# Designing a minibinder for an Alteromonas sensor kinase

The surface this binder covers combines an extended strand, a helical face of mixed hydrophobic and charged side chains, and neighbouring loops. It belongs to a PAS sensor signal transduction histidine kinase from Alteromonas, and the sequence here may be just one domain of that protein.

Target sequence: MYCLTFIVTLPVLSKVPKLASKPEKAHDVVDATAEKLNVLIADDNQDAAITMGWILEAKGCQVQVVEDGPSALKAVASFTPDLVLLDIGMPGMNGYELCTALRQNRALADTVFVAQTGWGQPSHIQRSKEAGFDHHLVKPLDLSDLEPIVAEAWRAKRKQ

The binder has 63 residues and meets this surface with three strands and a helix.

Starting design: PPDDDENTVTITFTYDPKTKIFTVIVRQGGEILFEKSLKEKLSIKRILSFPYYFTYYIFKELQ

Every structure and every effect on binding here is computed, a prediction about the interface with no measurement behind it. Each variant is built from and compared with the working design, the best one so far. Substitutions always belong to the binder, and target residues are marked as such.

## The paired strands and their flanks

What does N7I/R46W do? Binder N7, in a loop, makes a backbone hydrogen bond with target V12, while R46, in the helix, forms a salt bridge with target D47.

Prediction: Affinity is expected to fall, and the starting design stays. The variant cannot be placed reliably on the target. Tryptophan cannot replace arginine's charge pairing, which is a plausible cause, though N7I may also contribute.

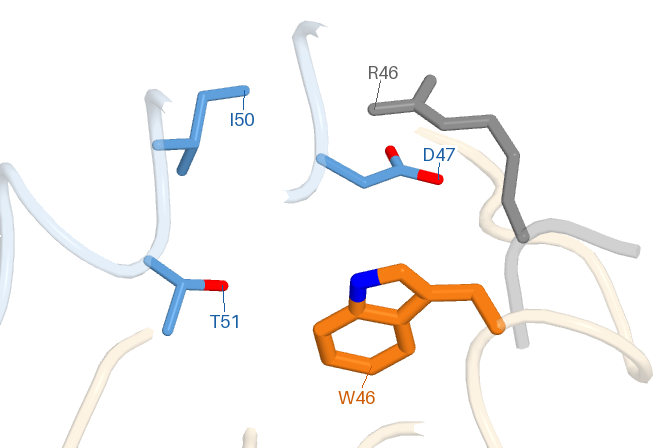
R46W laid onto the earlier design's pose, with the old side chain gray, the new one orange, and target D47, I50 and T51 blue. Only one of the repeated predictions is pictured each time, with dashes for its possible hydrogen bonds; the text goes by what most predictions agree on, which may be fewer bonds.

What about T10Q, which lengthens a first-strand side chain resting against target T9?

Prediction: Computed affinity is about the same, so T10 stays. Glutamine touches target I7 instead, apparently trading one neighbour on the target strand for another.

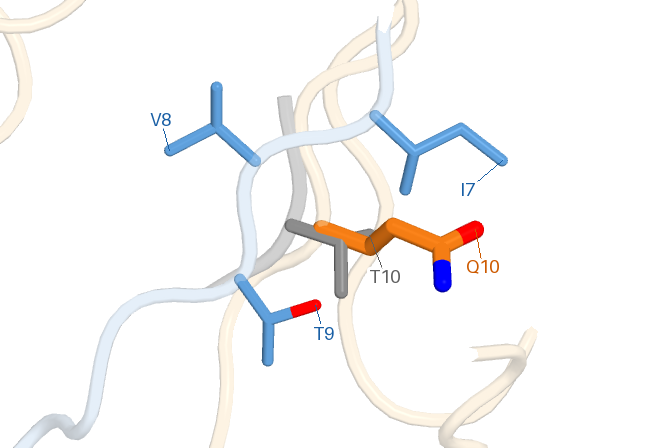
T10Q beside target I7, V8 and T9.

How does Q28M/L62M fare? Binder Q28, on the second strand, touches target V16, and L62, at the end of the helix, meets target L10 and V12.

Prediction: There is no clear predicted gain or loss, and neither substitution is kept. The methionines retain those partners and M62 adds target P17, but binder V9 leaves target V12 and binder Y53 loses its hydrogen bond to target N45. These shifts may cancel.

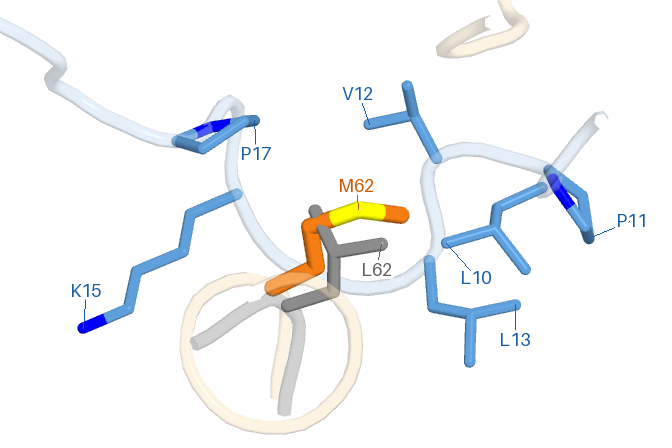
L62M near target L10, V12 and P17.

What happens with F34M, on the third strand, where the aromatic ring lies against target L19, W54 and A58?

Prediction: Modelled affinity holds level, and F34 stays. Of those partners methionine keeps only L19, while binder F54 picks up target W54, perhaps compensating for the missing ring.

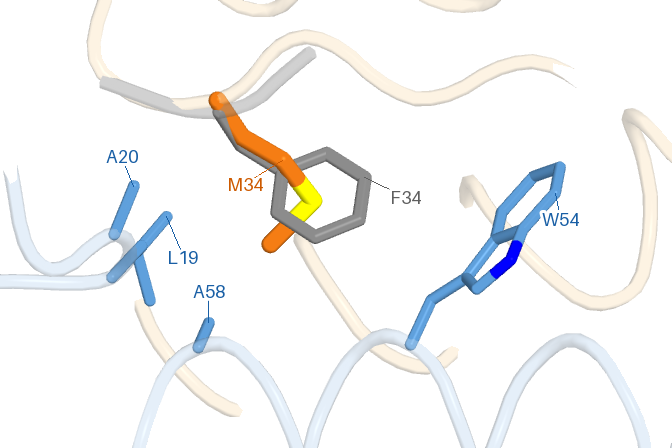
F34M among target L19, W54 and A58.

Does I11L/T14I matter on the first strand? Binder I11 pairs its backbone with target V8, and T14 only grazes target C3, L4 and T5.

Prediction: The variant is predicted to bind about as tightly, and is set aside. Binder L11 preserves the backbone bond and adds contact with target L10, while I14 remains peripheral.

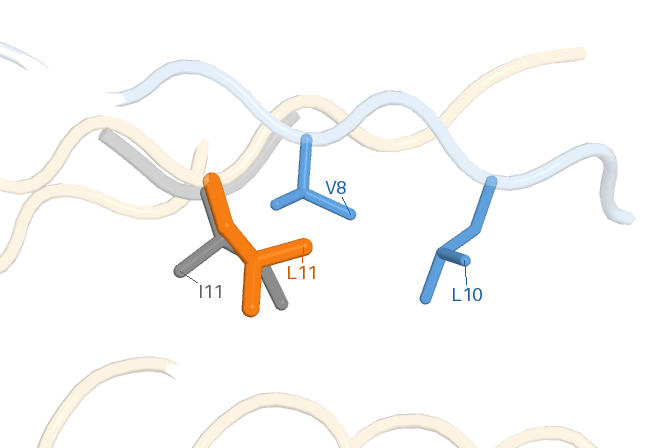
I11L, from the paired substitution, beside target V8 and L10.

And what does I11L do alone, at that same backbone pairing with target V8?

Prediction: Expected affinity is again little changed, so I11 stays. Leucine reaches target L10 as before. Strand pairing uses main-chain atoms, which probably explains why either hydrophobic side chain serves.

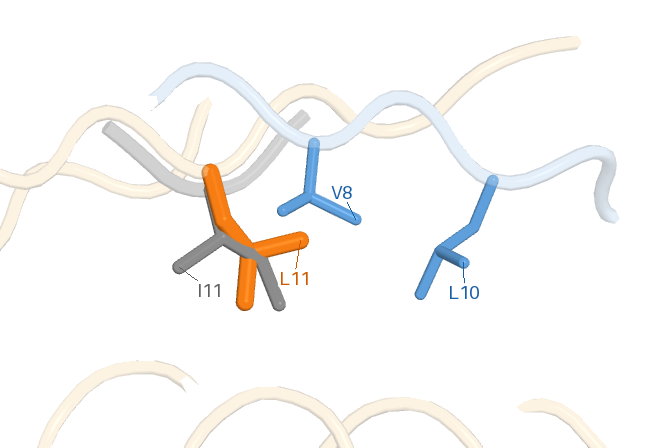
I11L alone, beside target V8 and L10.

## The rim of the third strand

What comes of L33I, which reshapes a side chain that just brushes target L19?

Prediction: Computed affinity hardly moves, and L33 is retained. Isoleucine only skims target L19, A20 and S21. Elsewhere, binder Y57 gains a hydrogen bond to the backbone of target L141, without evident benefit.

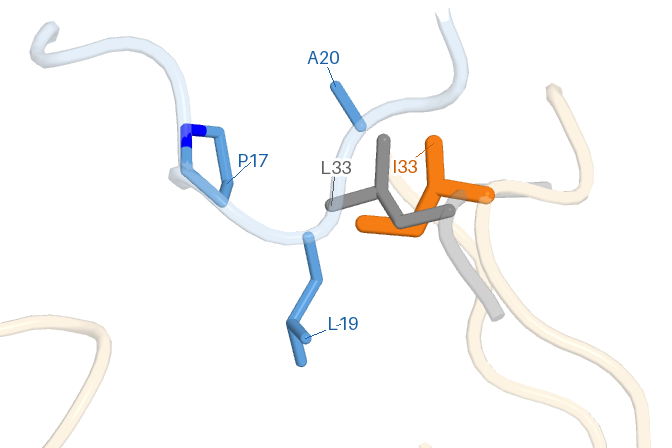
L33I near target P17, L19 and A20.

What if L33R puts a positive charge at the same spot beside target L19?

Prediction: This too leaves modelled affinity about level and is not adopted. Arginine finds no lasting partner on the target. Tolerance of both isoleucine and arginine suggests that this position contributes little.

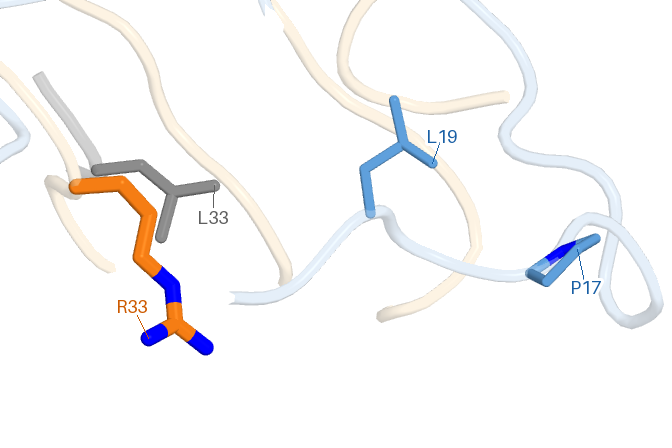
L33R near target P17 and L19.

## The helix and the sheet beside it

How does T55I/K60E affect the helix? Binder T55 lies at the edge of contact with target V8, and K60 forms a salt bridge with target D142.

Prediction: The pair is expected to enhance affinity, and the variant becomes the working design. Binder I55 now packs against target V8. E60 hydrogen bonds to target S144, although it sits near the like charge of target D142, and binder Y56 gains a bond to the backbone of target P140. A better hydrophobic match and the new bonds may outweigh the repulsion, but neither substitution can be credited alone.

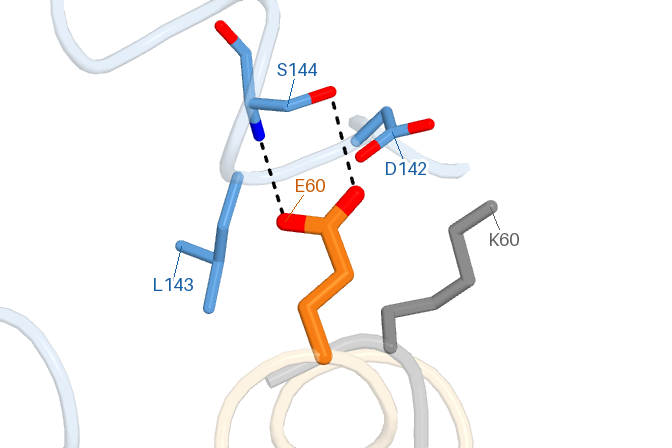
K60E beside target D142, L143 and S144.

What follows from D16Q/F34D? Binder D16, on the first strand, touches target C3, and F34 covers target L19, W54 and A58.

Prediction: The result is a large predicted loss, and the pair is discarded. No dependable binding arrangement emerges. Methionine is tolerated at position 34, so a likely problem is the cost of burying aspartate's charge against hydrophobic neighbours. A role for D16Q cannot be excluded.

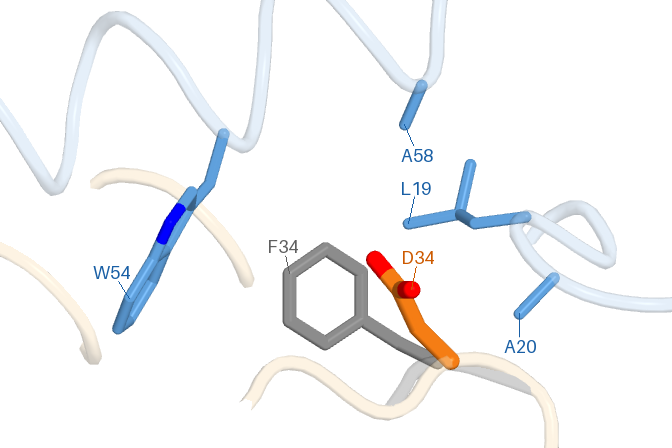
F34D laid onto the earlier design's pose, among target L19, W54 and A58.

What does T14I do by itself, where threonine makes only glancing contact with target L4 and T5?

Prediction: The variant is predicted to bind more weakly, so T14 stays. Its position on the target becomes uncertain, which the old contacts do not explain. The same substitution is neutral alongside I11L in the starting design, so its effect may depend on the surrounding sequence.

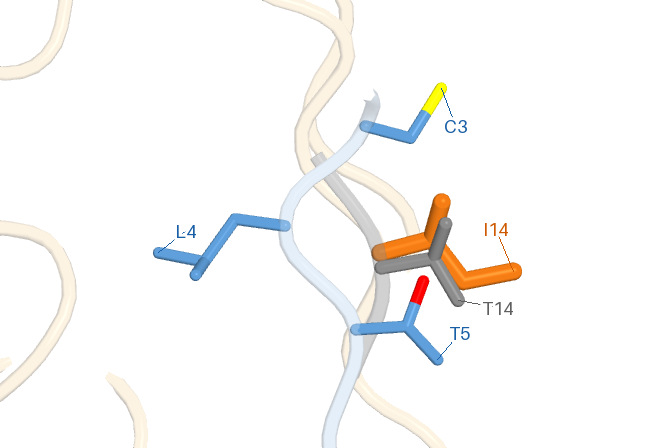
T14I beside target C3, L4 and T5.

What is the effect of R46K/I55Y? Binder R46 packs and pairs its charge with target D47, while I55 rests on target V8.

Prediction: Predicted affinity decreases, and the working design stands. The modelled complex is too uncertain to read new contacts. Lysine keeps the charge but lacks arginine's broad hydrogen-bonding group, and tyrosine may be too bulky beside target V8. Either could be responsible.

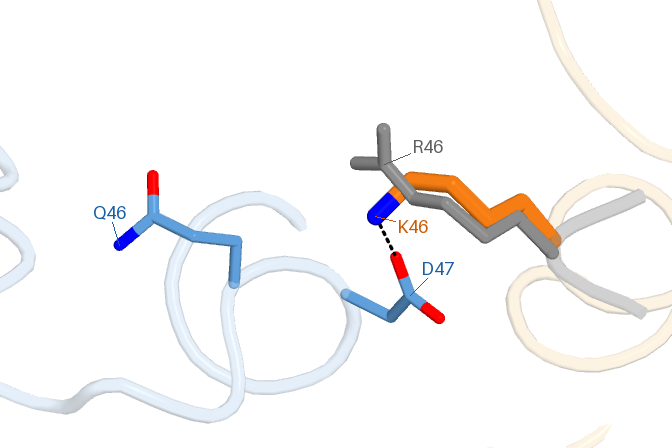
R46K beside target Q46 and D47.

Where does D16N/F50M lead? Binder D16 contacts target C3, and F50, in the helix, leans on target D47 and I50.

Prediction: Predicted affinity increases, and both substitutions join the working design. Binder N16 still touches target C3, while M50 keeps the old partners and extends to target T51 and W54. Binder Y56 gains a hydrogen bond to target D142, and binder Y57 to the backbone of target A48. Flexible methionine may follow the target helix better than a rigid ring, though removing the charge at position 16 could also help.

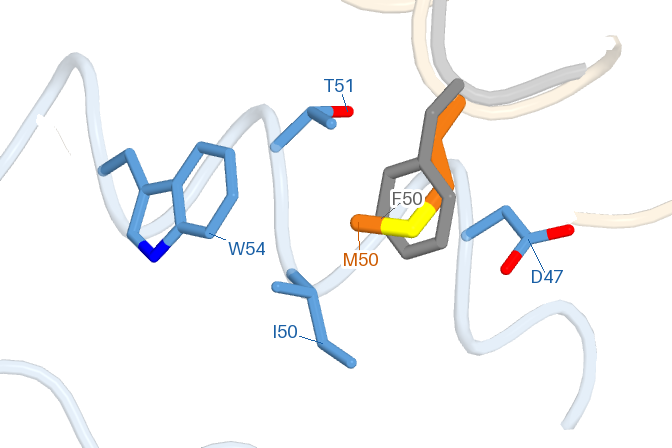
F50M against target D47, I50, T51 and W54.

What about P51I, which replaces a helix proline lying against target F6?

Prediction: A large predicted gain makes this the working design. Isoleucine still contacts target F6, and binder L48 now does too. Some contacts disappear, including the bond from binder Y56 to target P140, so contacts alone do not explain the size of the gain. Proline lacks the backbone NH used in helical hydrogen bonds, and isoleucine may steady the helix while offering the target's ring a larger hydrophobic surface.

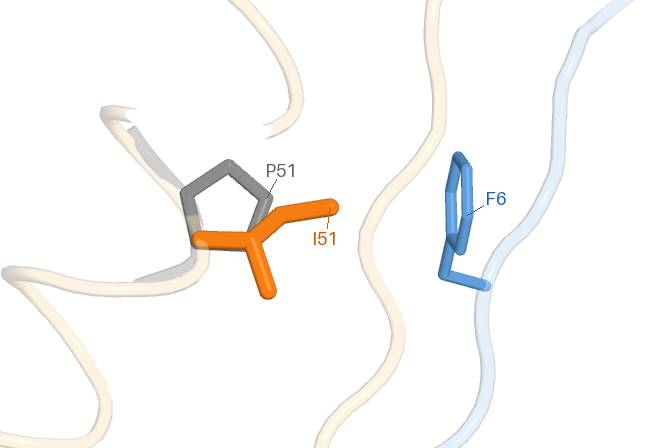
P51I against target F6.

## Around target F6 and the outer contacts

How does F13V/Q28D turn out? Binder F13 meets target F6 through both backbone and side chain. Q28 hydrogen bonds to the backbone of target S14 and V16 and touches target K15.

Prediction: Computed affinity is essentially unchanged, and the pair is not kept. Valine preserves the backbone bond but loses the packing, and aspartate has no stable target contact. New interactions, including a backbone bond between binder L62 and target L13, may make up the difference.

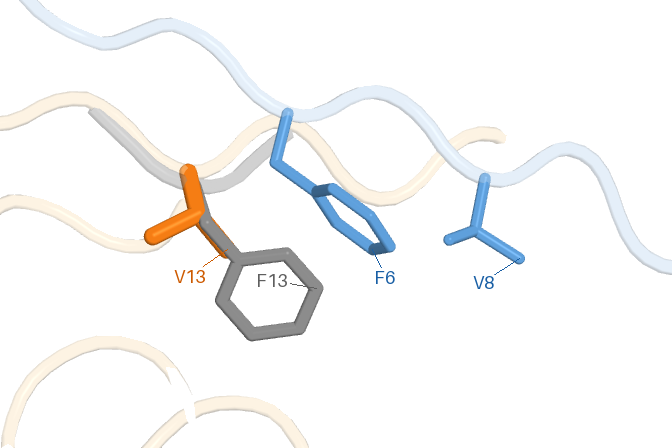
F13V beside target F6 and V8.

What does L48A/E61L do to the helix's contacts? Binder L48 touches target F6. E61 forms a salt bridge with target K59, touches target L143 and lies near the like charge of target E147.

Prediction: The variant is expected to bind about equally well and is set aside. Alanine loses hold of the target, while L61 packs against target L19 and L143. Hydrophobic contact and relief from repulsion may offset what is lost.

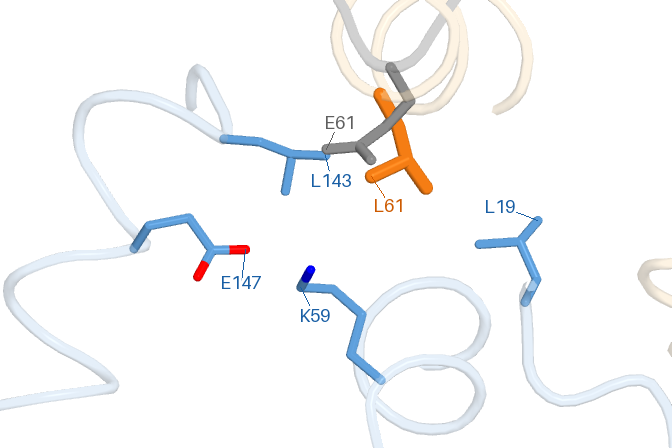
E61L among target L19, K59, L143 and E147.

What happens with P2I/L48F, where P2, in the opening loop, scarcely reaches target T9 and L48 sits against target F6?

Prediction: Modelled affinity stays similar, and neither substitution carries forward. Binder I2 makes no persistent contact, and F48 keeps target F6 as its partner. A ring seems to offer little beyond what leucine provides.

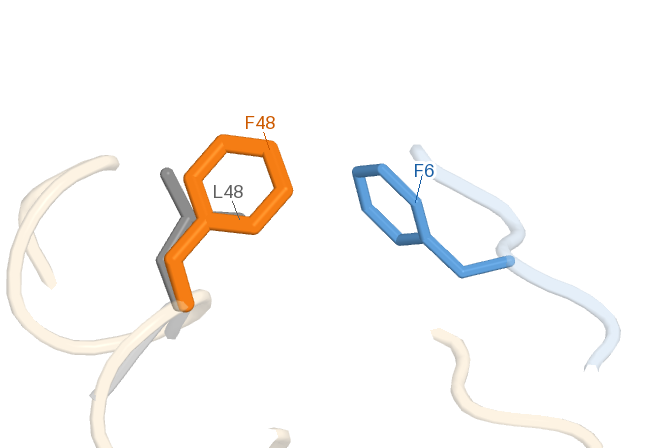
L48F against target F6.

How does Q28R/L48F compare? It alters the same contact with target F6 and replaces the glutamine bonded to the backbone of target S14 and V16.

Prediction: No appreciable change in affinity is predicted, so the working design stays. Binder R28 shifts to target P17, F48 again meets target F6, and L62 gains contacts with target L10 and L13. Methionine, aspartate and arginine at position 28 all appear in neutral variants, suggesting an adaptable edge.

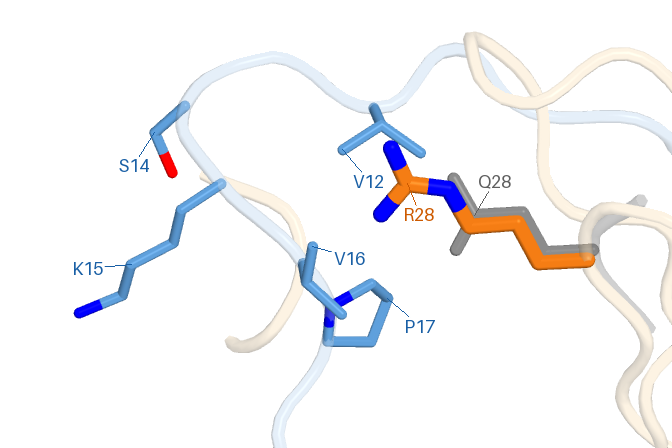
Q28R near target S14, K15, V16 and P17.

## The whole interface

The best design carries D16N/F50M/P51I/T55I/K60E and is predicted to bind far more tightly than the start, with a confidently modelled interface.

Final design: PPDDDENTVTITFTYNPKTKIFTVIVRQGGEILFEKSLKEKLSIKRILSMIYYFIYYIFEELQ

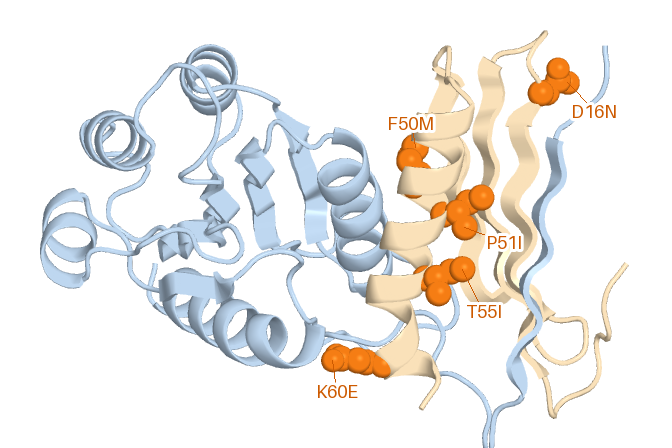
The final complex, with the target pale blue, the binder pale orange and the side chains that differ from the start as orange spheres.

The predictions favor a binder that pairs with the target's strand and packs hydrophobic side chains beside it. Binder positions 7, 9, 11, 13 and 15 supply the backbone bonds, and modest hydrophobic swaps at 11 and 13 are tolerated. The clearest preference is isoleucine over proline at 51, against target F6. Isoleucine at 55, on target V8, and flexible methionine at 50, on the target helix, are also favored, though their support is shared with E60 and N16 respectively.

Along the target's helical face, the modelled interface uses hydrophobic binder residues F22, V24, F34 and L38 around target W54, with aromatic binder residues Y53, F54 and Y57 covering more of that helix. Binder R46 and K36 supply positive charges for target D47 and E57. Binder positions 28, 33 and 48 accept varied side chains with little predicted effect.

The predictions argue against an acid at binder position 34, a bulky ring at 55, and replacing R46 or N7, although each warning comes from a paired substitution. They also caution against T14I, which lowers predicted affinity in one sequence background even though the threonine hardly meets the target.